# A nanobody against the putative pre-16S rRNA nuclease of Bacteroides fragilis

The starting design was a 118-residue nanobody modeled against helices, a strand and adjoining loops of the putative pre-16S rRNA nuclease of Bacteroides fragilis. All structures and binding outcomes here were computed, and none was measured experimentally.

Target sequence: MSRIVAIDYGRKRTGIAVSDTMQIIANGLTTVPTHELLDFITNYVKQESVERIIIGLPKQMNNEVSENMKNIEPFVRSLKKRLPDMPVEYVDERFTSVLAHRTMLEAGLKKKDRQNKALVDEISATIILQSYLETKRL

Starting nanobody: QVQLQESGGGLVQAGGSLRLSCAASGTTLGLNTSGWYRQAPGKEREFVATINSLGTIAYADSVKGRFTISRDNAKNTVYLQMNSLKPEDTAVYYCAVTVPLARGYRYWGQGTQVTVSS

Structure prediction before any mutation:
């Protein structure tokens, strides 16, 4: 087994999470400007053993595809061109924003700190990845 | 600066219990993955237990059912309750935290000795 990388793609900023090599625990990795994302992921995969990349599919409550999907598809095409042997999978990410804010409240963050957009993105990516890992376990 | 201070180690007879504490400063444990690792003499440091920002917990198979990890966000402290201790649990126990915005950089405490006598 090796690591799974999760991407919470955003127009300006992208949250990234990674698992341990045993695929038990999701950890936040970083938030990057989205224009740097392709180079960051490519370099990370060169340095670490990654078996799969998952990307949150930003559906709304009514199951409609969000405007952000128009930006995600070109990114995925570029990613597959750079990493042709890397599996890339979309996963449903409804409710991650609510869970990210709950996580920050439970950690004791004040309102000002809970408005940190980079932190929200990173925690959202962690939620996406942890949910994925738990689905893979029976 | 991230600092981790372990306490609660000591000498205990087999079958006994200890509770380790790790107080953190310079980071918020509730936003990070934190936990416990151990290193016996002549062995590699090994995973014991972790808890992530979401409250998800993992244990090494060797301690599952005997050890319990928990976190108190108000005290910014992570705990390891160790029950039914065995001589093979003898090791230096280290607290660790992974800070996401530092590219997953892991910070370590200085360690606390746990010695289980038969």
């Amino acid at each position: 087994m090796s690591r799974i990388v999760a991407i919470d793609y955003g127009r300006k900023r992208t949250g990234i999470a990674v698992s341990d090599t045993m695929q038990i625990i999701a950890n936040g990795l970083t938030t990057v400007p989205t224009h740097e994302l392709l180079d960051f992921i490519t370099n990370y995969v060169k340095q670490e053993s990654v078996e799969r990349i998952i990307i949150g599919l930003p559906k709304q409550m009514n199951n409609e595809v969000s405007e952000n999907m128009k930006n995600i598809e070109p990114f995925v095409r570029s990613l597959k061109k750079r990493l042709p042997d890397m599996p890339v999978e979309y996963v449903d990410e409804r409710f991650t924003s609510v869970l990210a804010h709950r996580t920050m409240l439970e950690a004791g963050l004040k309102k000002k700190d809970r408005q940190n957009k980079a932190l929200v993105d990173e925690i959202s990516a962690t939620i996406i990845l942890q949910s994925y890992l738990e689905t893979k376990r029976l | 600066q991230v600092q981790l201070q372990e306490s609660g180690g000591g000498l205990v007879q087999a079958g006994g219990s200890l509770r380790l504490s790790c107080a953190a400063s310079g980071t918020t444990l509730g936003l990070n993955t934190s936990g416990w690792y151990r290193q016996a003499p002549g062995k590699e440091r090994e995973f014991v237990a972790t808890i992530n920002s979401l409250g998800t917990i993992a244990y090494a198979d060797s301690v599952k059912g005997r050890f319990t990890i928990s976190r108190d966000n108000a005290k910014n402290t992570v705990y390891l309750q160790m029950n039914s201790l065995k001589p093979e649990d003898t090791a230096v126990y280290y607290c660790a935290v992974t800070v996401p915005l530092a590219r997953g950089y892991r910070y370590w405490g200085q360690g606390t000795q746990v010695t289980v006598s038969s």

Numbering is sequential along each chain, with no antibody scheme, and residues belong to the binder unless assigned to the target.

In CDR1, Leu31 lay against target Met104, Ala107 and Leu109, while Thr33 hydrogen-bonded to target Asn27. In CDR2, Asn52 hydrogen-bonded to the target's Gln130 and Ala26 backbone and, with Thr56 and Ala58, covered target Ile25. Leu54 rested on target Thr126, Ile127 and Gln130. Framework Asn73 bonded to the target's Glu106 backbone, and Pro100 in CDR3 met target Gly28 and Glu122.

## 1. T33I+L101W

The T33I+L101W mutant, set against the starting design, was a weaker predicted binder. It could not be placed reliably on the target. Isoleucine lacks the hydroxyl that Thr33 offered target Asn27, and tryptophan may have been too bulky where Leu101 had grazed target Leu29, Thr30 and Glu122.

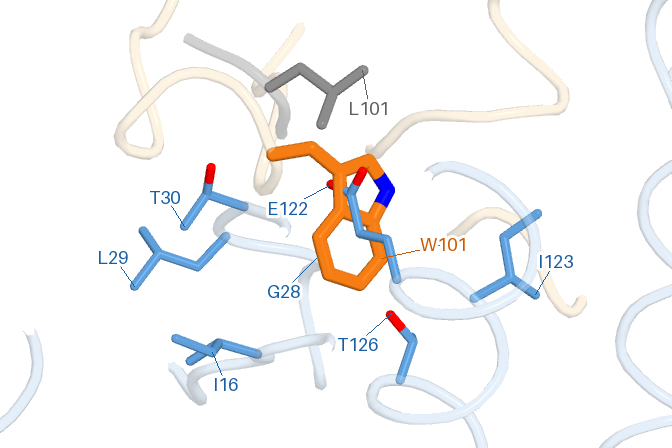
L101W overlaid on the earlier pose, with the old side chain gray, the new one orange and target residues, including Leu29, Thr30 and Glu122, blue. Only one of the repeated predictions is pictured each time, with dashes for its possible hydrogen bonds; the description keeps to bonds found in a majority of the models.

## 2. S53Q+G104S

With S53Q+G104S in place, the running best remained the better predicted binder. Ser53 had skirted target Thr103 and Thr126, and Gly104 target Leu29. Both replacements added bulk, perhaps where there was little room, but no dependable pose emerged to show this.

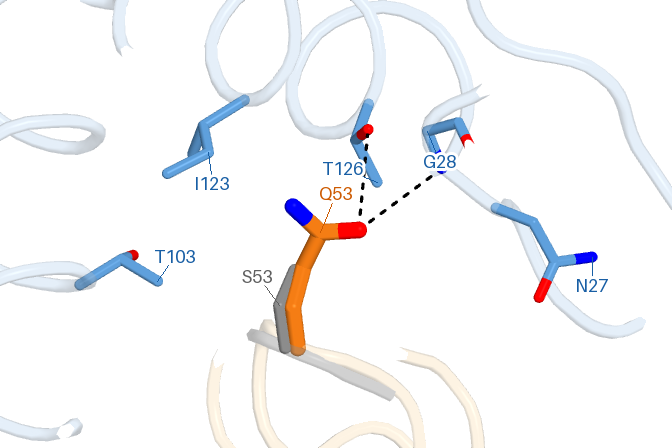
S53Q beside target Thr103, Ile123 and Thr126.

## 3. T28N+G30D+T33P

Introducing T28N+G30D+T33P lowered predicted affinity and left the pose uncertain. Proline removed the hydroxyl facing target Asn27 and may have distorted CDR1. Asparagine and aspartate brought an amide and a charge to positions that had lightly touched the target's nonpolar Ala107.

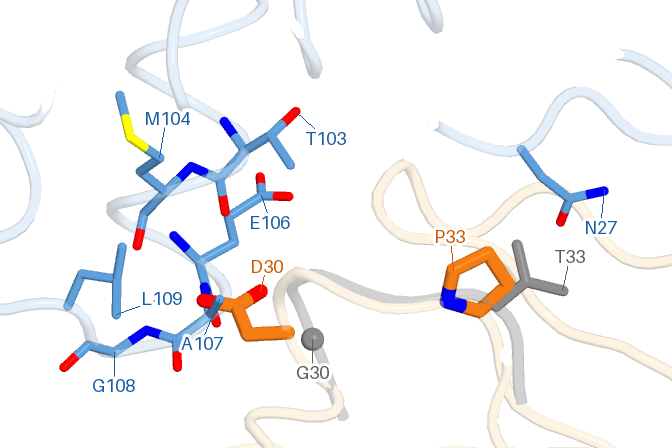
T33P and G30D overlaid on the earlier pose, near target Asn27, Thr103 and Ala107.

## 4. T28V+P100S+A102S

For T28V+P100S+A102S, predicted binding improved greatly, and this mutant became the running best. Val28 settled against target Ala107 and Leu109, a nonpolar patch that threonine had only brushed at Ala107. Ser100 gave up proline's packing for slight contact with target Leu119 and Glu122, and Ser102 just reached target Leu29 and Thr30.

Elsewhere, Leu101 gained packing against target Thr31 and Ala118, and Ala58 against target Ile24. Removing proline may have let CDR3 seat its leucine better, although no replacement was tested alone.

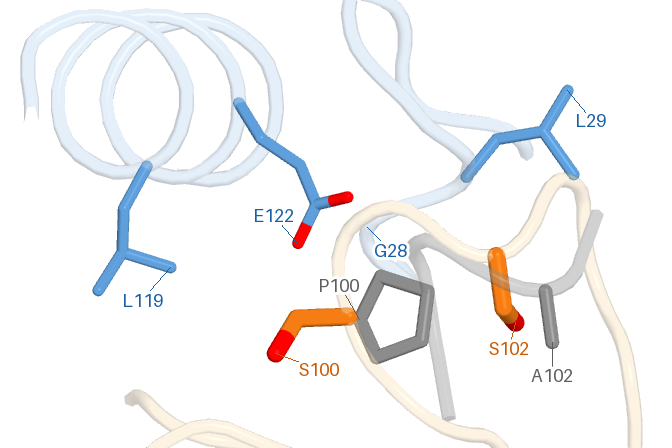
P100S and A102S with target Gly28, Leu29, Leu119 and Glu122.

## 5. S100A+L101F+G104D

The prediction was that S100A+L101F+G104D greatly weakened binding. Leu101 had fitted among target Thr31, Ala118, Leu119 and Glu122, with a backbone hydrogen bond to the glutamate. Phe101 met only target Thr30 and Glu122 and lacked that bond, suggesting that a flat ring fitted less well. Ala100 made only glancing contact, Asp104 made no lasting contact, and Val28, Thr33 and Ala58 each lost packing.

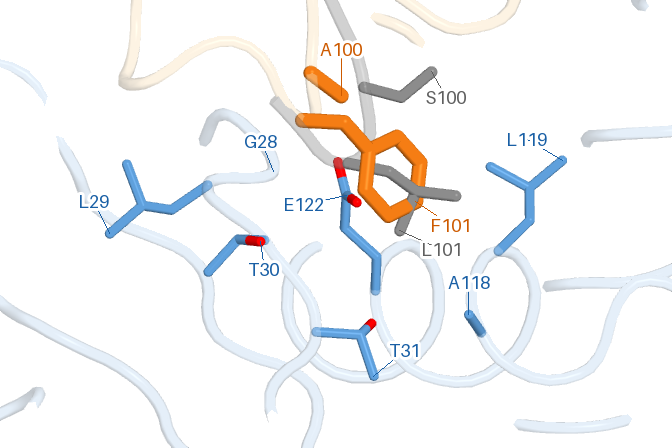
L101F and S100A among target Thr30, Thr31, Ala118, Leu119 and Glu122.

## 6. S53M+L54P+S102D

Compared with the running best, S53M+L54P+S102D was a far weaker predicted binder, with no trustworthy pose. Proline probably could not reproduce Leu54's coverage of target Thr126, Ile127 and Gln130. The long Met53 and charged Asp102, replacing serines that scarcely met the target, may also have contributed.

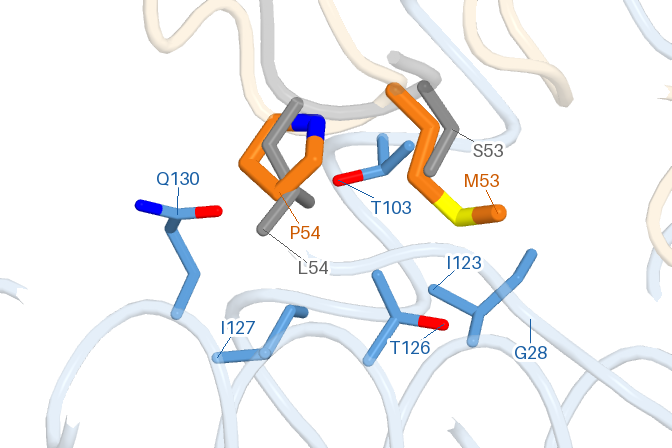
L54P and S53M facing target Thr103, Thr126, Ile127 and Gln130.

## 7. L54V+A58L

Once L54V+A58L was made, the running best was still expected to bind better. The shorter Val54 retained target Gln130 but lost target Thr126 and Ile127. Leu58 reached target Ile25 as well as Ile24, apparently too little to make up for the loss on the helix.

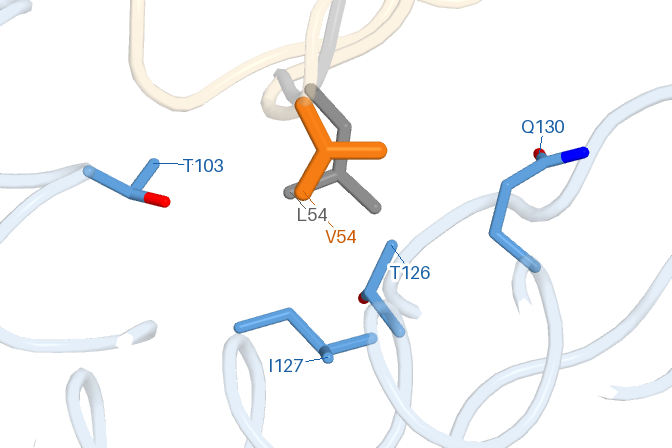
L54V against target Thr126, Ile127 and Gln130.

## 8. I57V+R103T+G104I

Introducing I57V+R103T+G104I sharply reduced computed affinity. Arg103 had formed a backbone-to-backbone hydrogen bond with target Leu29, lain against target Thr30 and Phe40, and made a salt bridge with target Glu36. The short, neutral Thr103 kept none of this, a plausible cause of the decline.

Val57 stayed marginal. Ile104 gained packing against target Leu29, and Thr50 against target Ile25, but Leu31 and Leu101 both lost contacts.

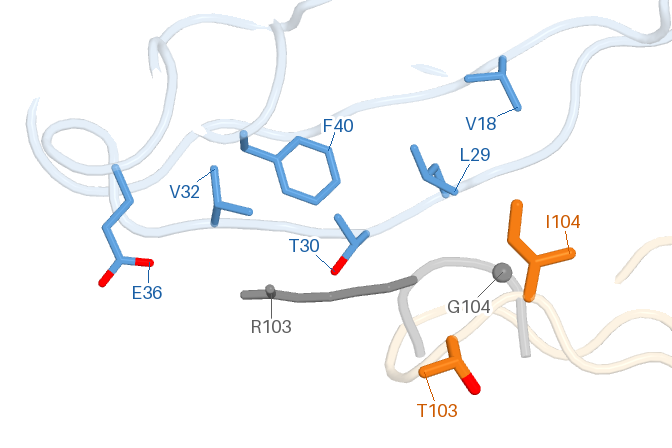
R103T and G104I near target Leu29, Thr30, Glu36 and Phe40.

## 9. L101S+G104V

With L101S+G104V, modeled binding deteriorated severely versus the running best, and the placement became unreliable. Serine was probably too small and polar to fill Leu101's site beside target Ala118 and Leu119. Valine may also have restricted the loop where Gly104 had passed target Leu29.

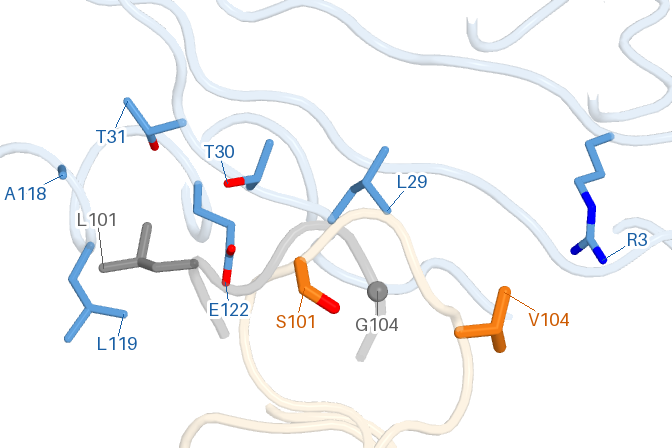
L101S and G104V overlaid on the earlier pose, with target Leu29, Ala118, Leu119 and Glu122.

## 10. G30L+T33L+A58L

G30L+T33L+A58L was expected to weaken binding greatly. Leu33 still touched target Asn27 but could not supply threonine's hydrogen bond, and Leu30 lost even glycine's faint contacts. Although Leu58 again covered target Ile24 and Ile25, the nanobody shifted, taking Val28 off target Ala107 and Leu31 off target Met104 and Ala107. The added bulk may have unseated CDR1.

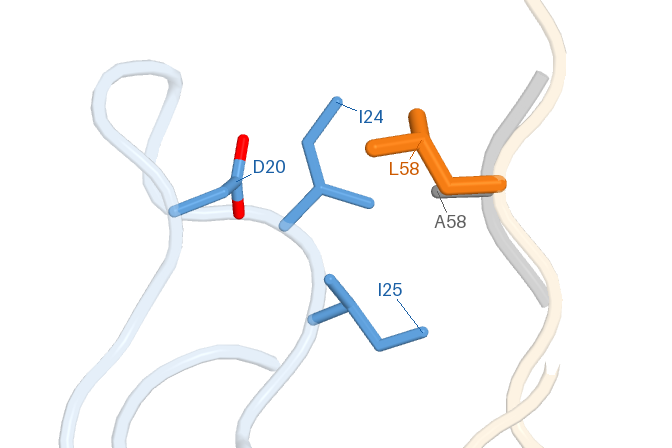
A58L beside target Asp20, Ile24 and Ile25.

## 11. T50Y+L54H+R103F

The T50Y+L54H+R103F mutant was a much weaker predicted binder than the running best and had no well-defined pose. Histidine put a polar ring where Leu54 had met target Ile127, and phenylalanine could not replace Arg103's pairing with target Glu36. Tyrosine may have crowded target Ile25, which Thr50 had grazed.

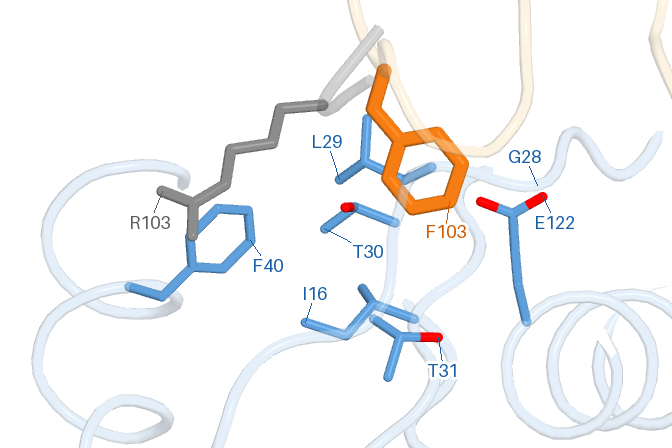
R103F overlaid on the earlier pose, near target Leu29, Thr30 and Phe40.

## 12. T33S+Y59F

With T33S+Y59F in place, the running best was outperformed in predicted binding, and both replacements were carried forward. Ser33 preserved the hydrogen bond and packing with target Asn27, suggesting that threonine's methyl group was dispensable. Neither Tyr59 nor Phe59 engaged the target steadily. Thr50 gained packing against target Ile25 while Leu101 lost target Thr31, so the contacts did not clearly explain the gain.

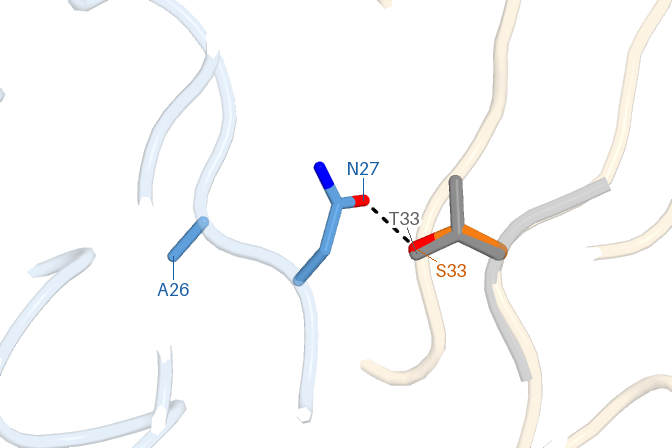
T33S beside target Ala26 and Asn27.

## 13. V28T+L31I+A58V

Introducing V28T+L31I+A58V raised predicted affinity and gave a new running best. Ile31 kept target Leu109 and Leu119 and exchanged target Met104 and Ala107 for Ile123, perhaps suiting this hydrophobic surface better. Val58 presented a larger nonpolar group to target Ile24 and Ile25, and Ser100 gained a hydrogen bond to target Glu122. The restored Thr28 still lay against target Ala107 and Leu109, so that packing did not require valine.

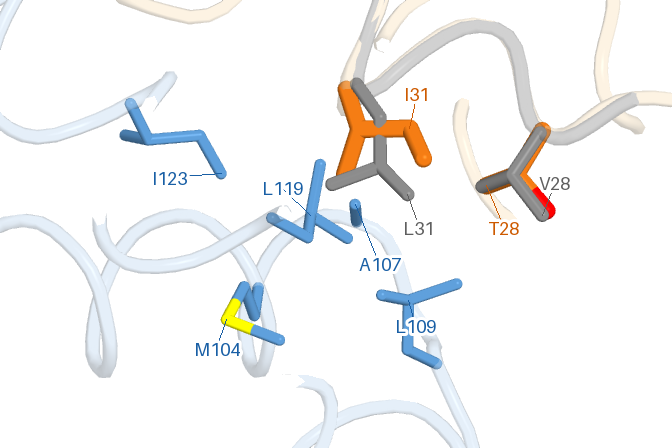
L31I and V28T among target Met104, Ala107, Leu109, Leu119 and Ile123.

## 14. S53R+L54Y+I57S

For S53R+L54Y+I57S, computed binding fell far below the running best, and no credible pose was found. Arginine and tyrosine may have overfilled the space around target Thr126, which Ser53 had skirted and Leu54 had covered. Ile57 had only brushed target Ile25, leaving the role of its replacement unclear.

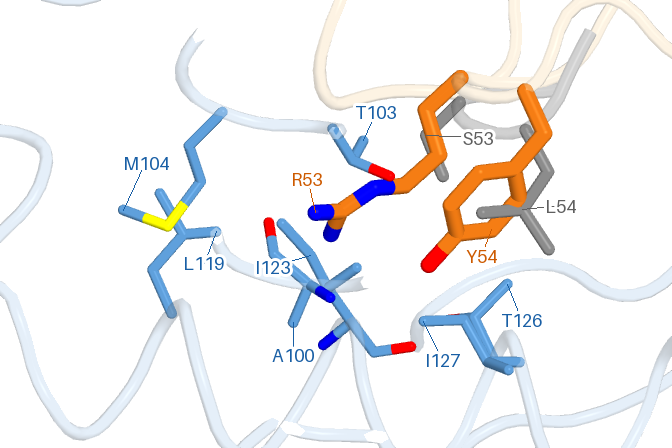
L54Y and S53R overlaid on the earlier pose, with target Thr103, Ile123, Thr126 and Ile127.

## 15. G30D+G104A

The prediction for G30D+G104A was much weaker binding, with an unresolved pose. Gly30 had lightly touched target Thr103 and Ala107, and Gly104 target Leu29. Such faint contacts did not explain the loss, but either glycine may have allowed a close approach or backbone shape that a side chain hindered.

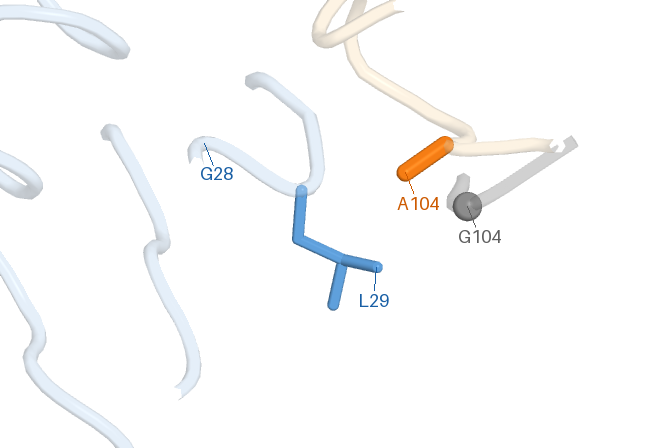
G104A overlaid on the earlier pose, beside target Gly28 and Leu29.

## The final design and what the target favors

The best design was mutant 13, predicted to bind far better than the start and modeled with a confident interface. Its net replacements were L31I+T33S+A58V+Y59F+P100S+A102S.

Final nanobody: QVQLQESGGGLVQAGGSLRLSCAASGTTLGINSSGWYRQAPGKEREFVATINSLGTIVFADSVKGRFTISRDNAKNTVYLQMNSLKPEDTAVYYCAVTVSLSRGYRYWGQGTQVTVSS

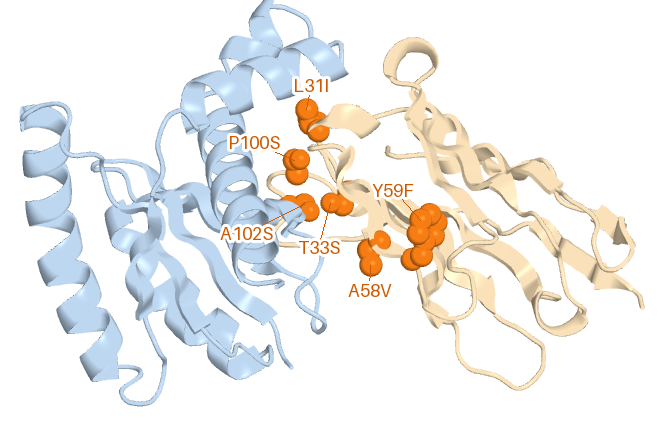
The final complex, with the target pale blue, the binder pale orange and side chains that differ from the start as orange spheres.

The predictions favored aliphatic side chains on the target's nonpolar patches: Ile31 at target Leu109, Leu119 and Ile123, Leu54 at target Thr126 and Ile127, Val58 at target Ile24 and Ile25, and Leu101 at target Ala118 and Leu119. Between these, they favored compact hydrogen-bonding groups: Ser33 for target Asn27, the unvaried Asn52 for target Ala26 and Gln130, and Ser100 for target Glu122. The long Arg103 lay along target Thr30 and Phe40, its backbone bonded to target Leu29.

The predictions disfavored mutants that replaced Leu54, Leu101 or Arg103, removed the hydroxyl at binder position 33, enlarged Ser53, or added a side chain at Gly30 or Gly104. Because every mutant combined replacements, these preferences remain inferences about the individual positions.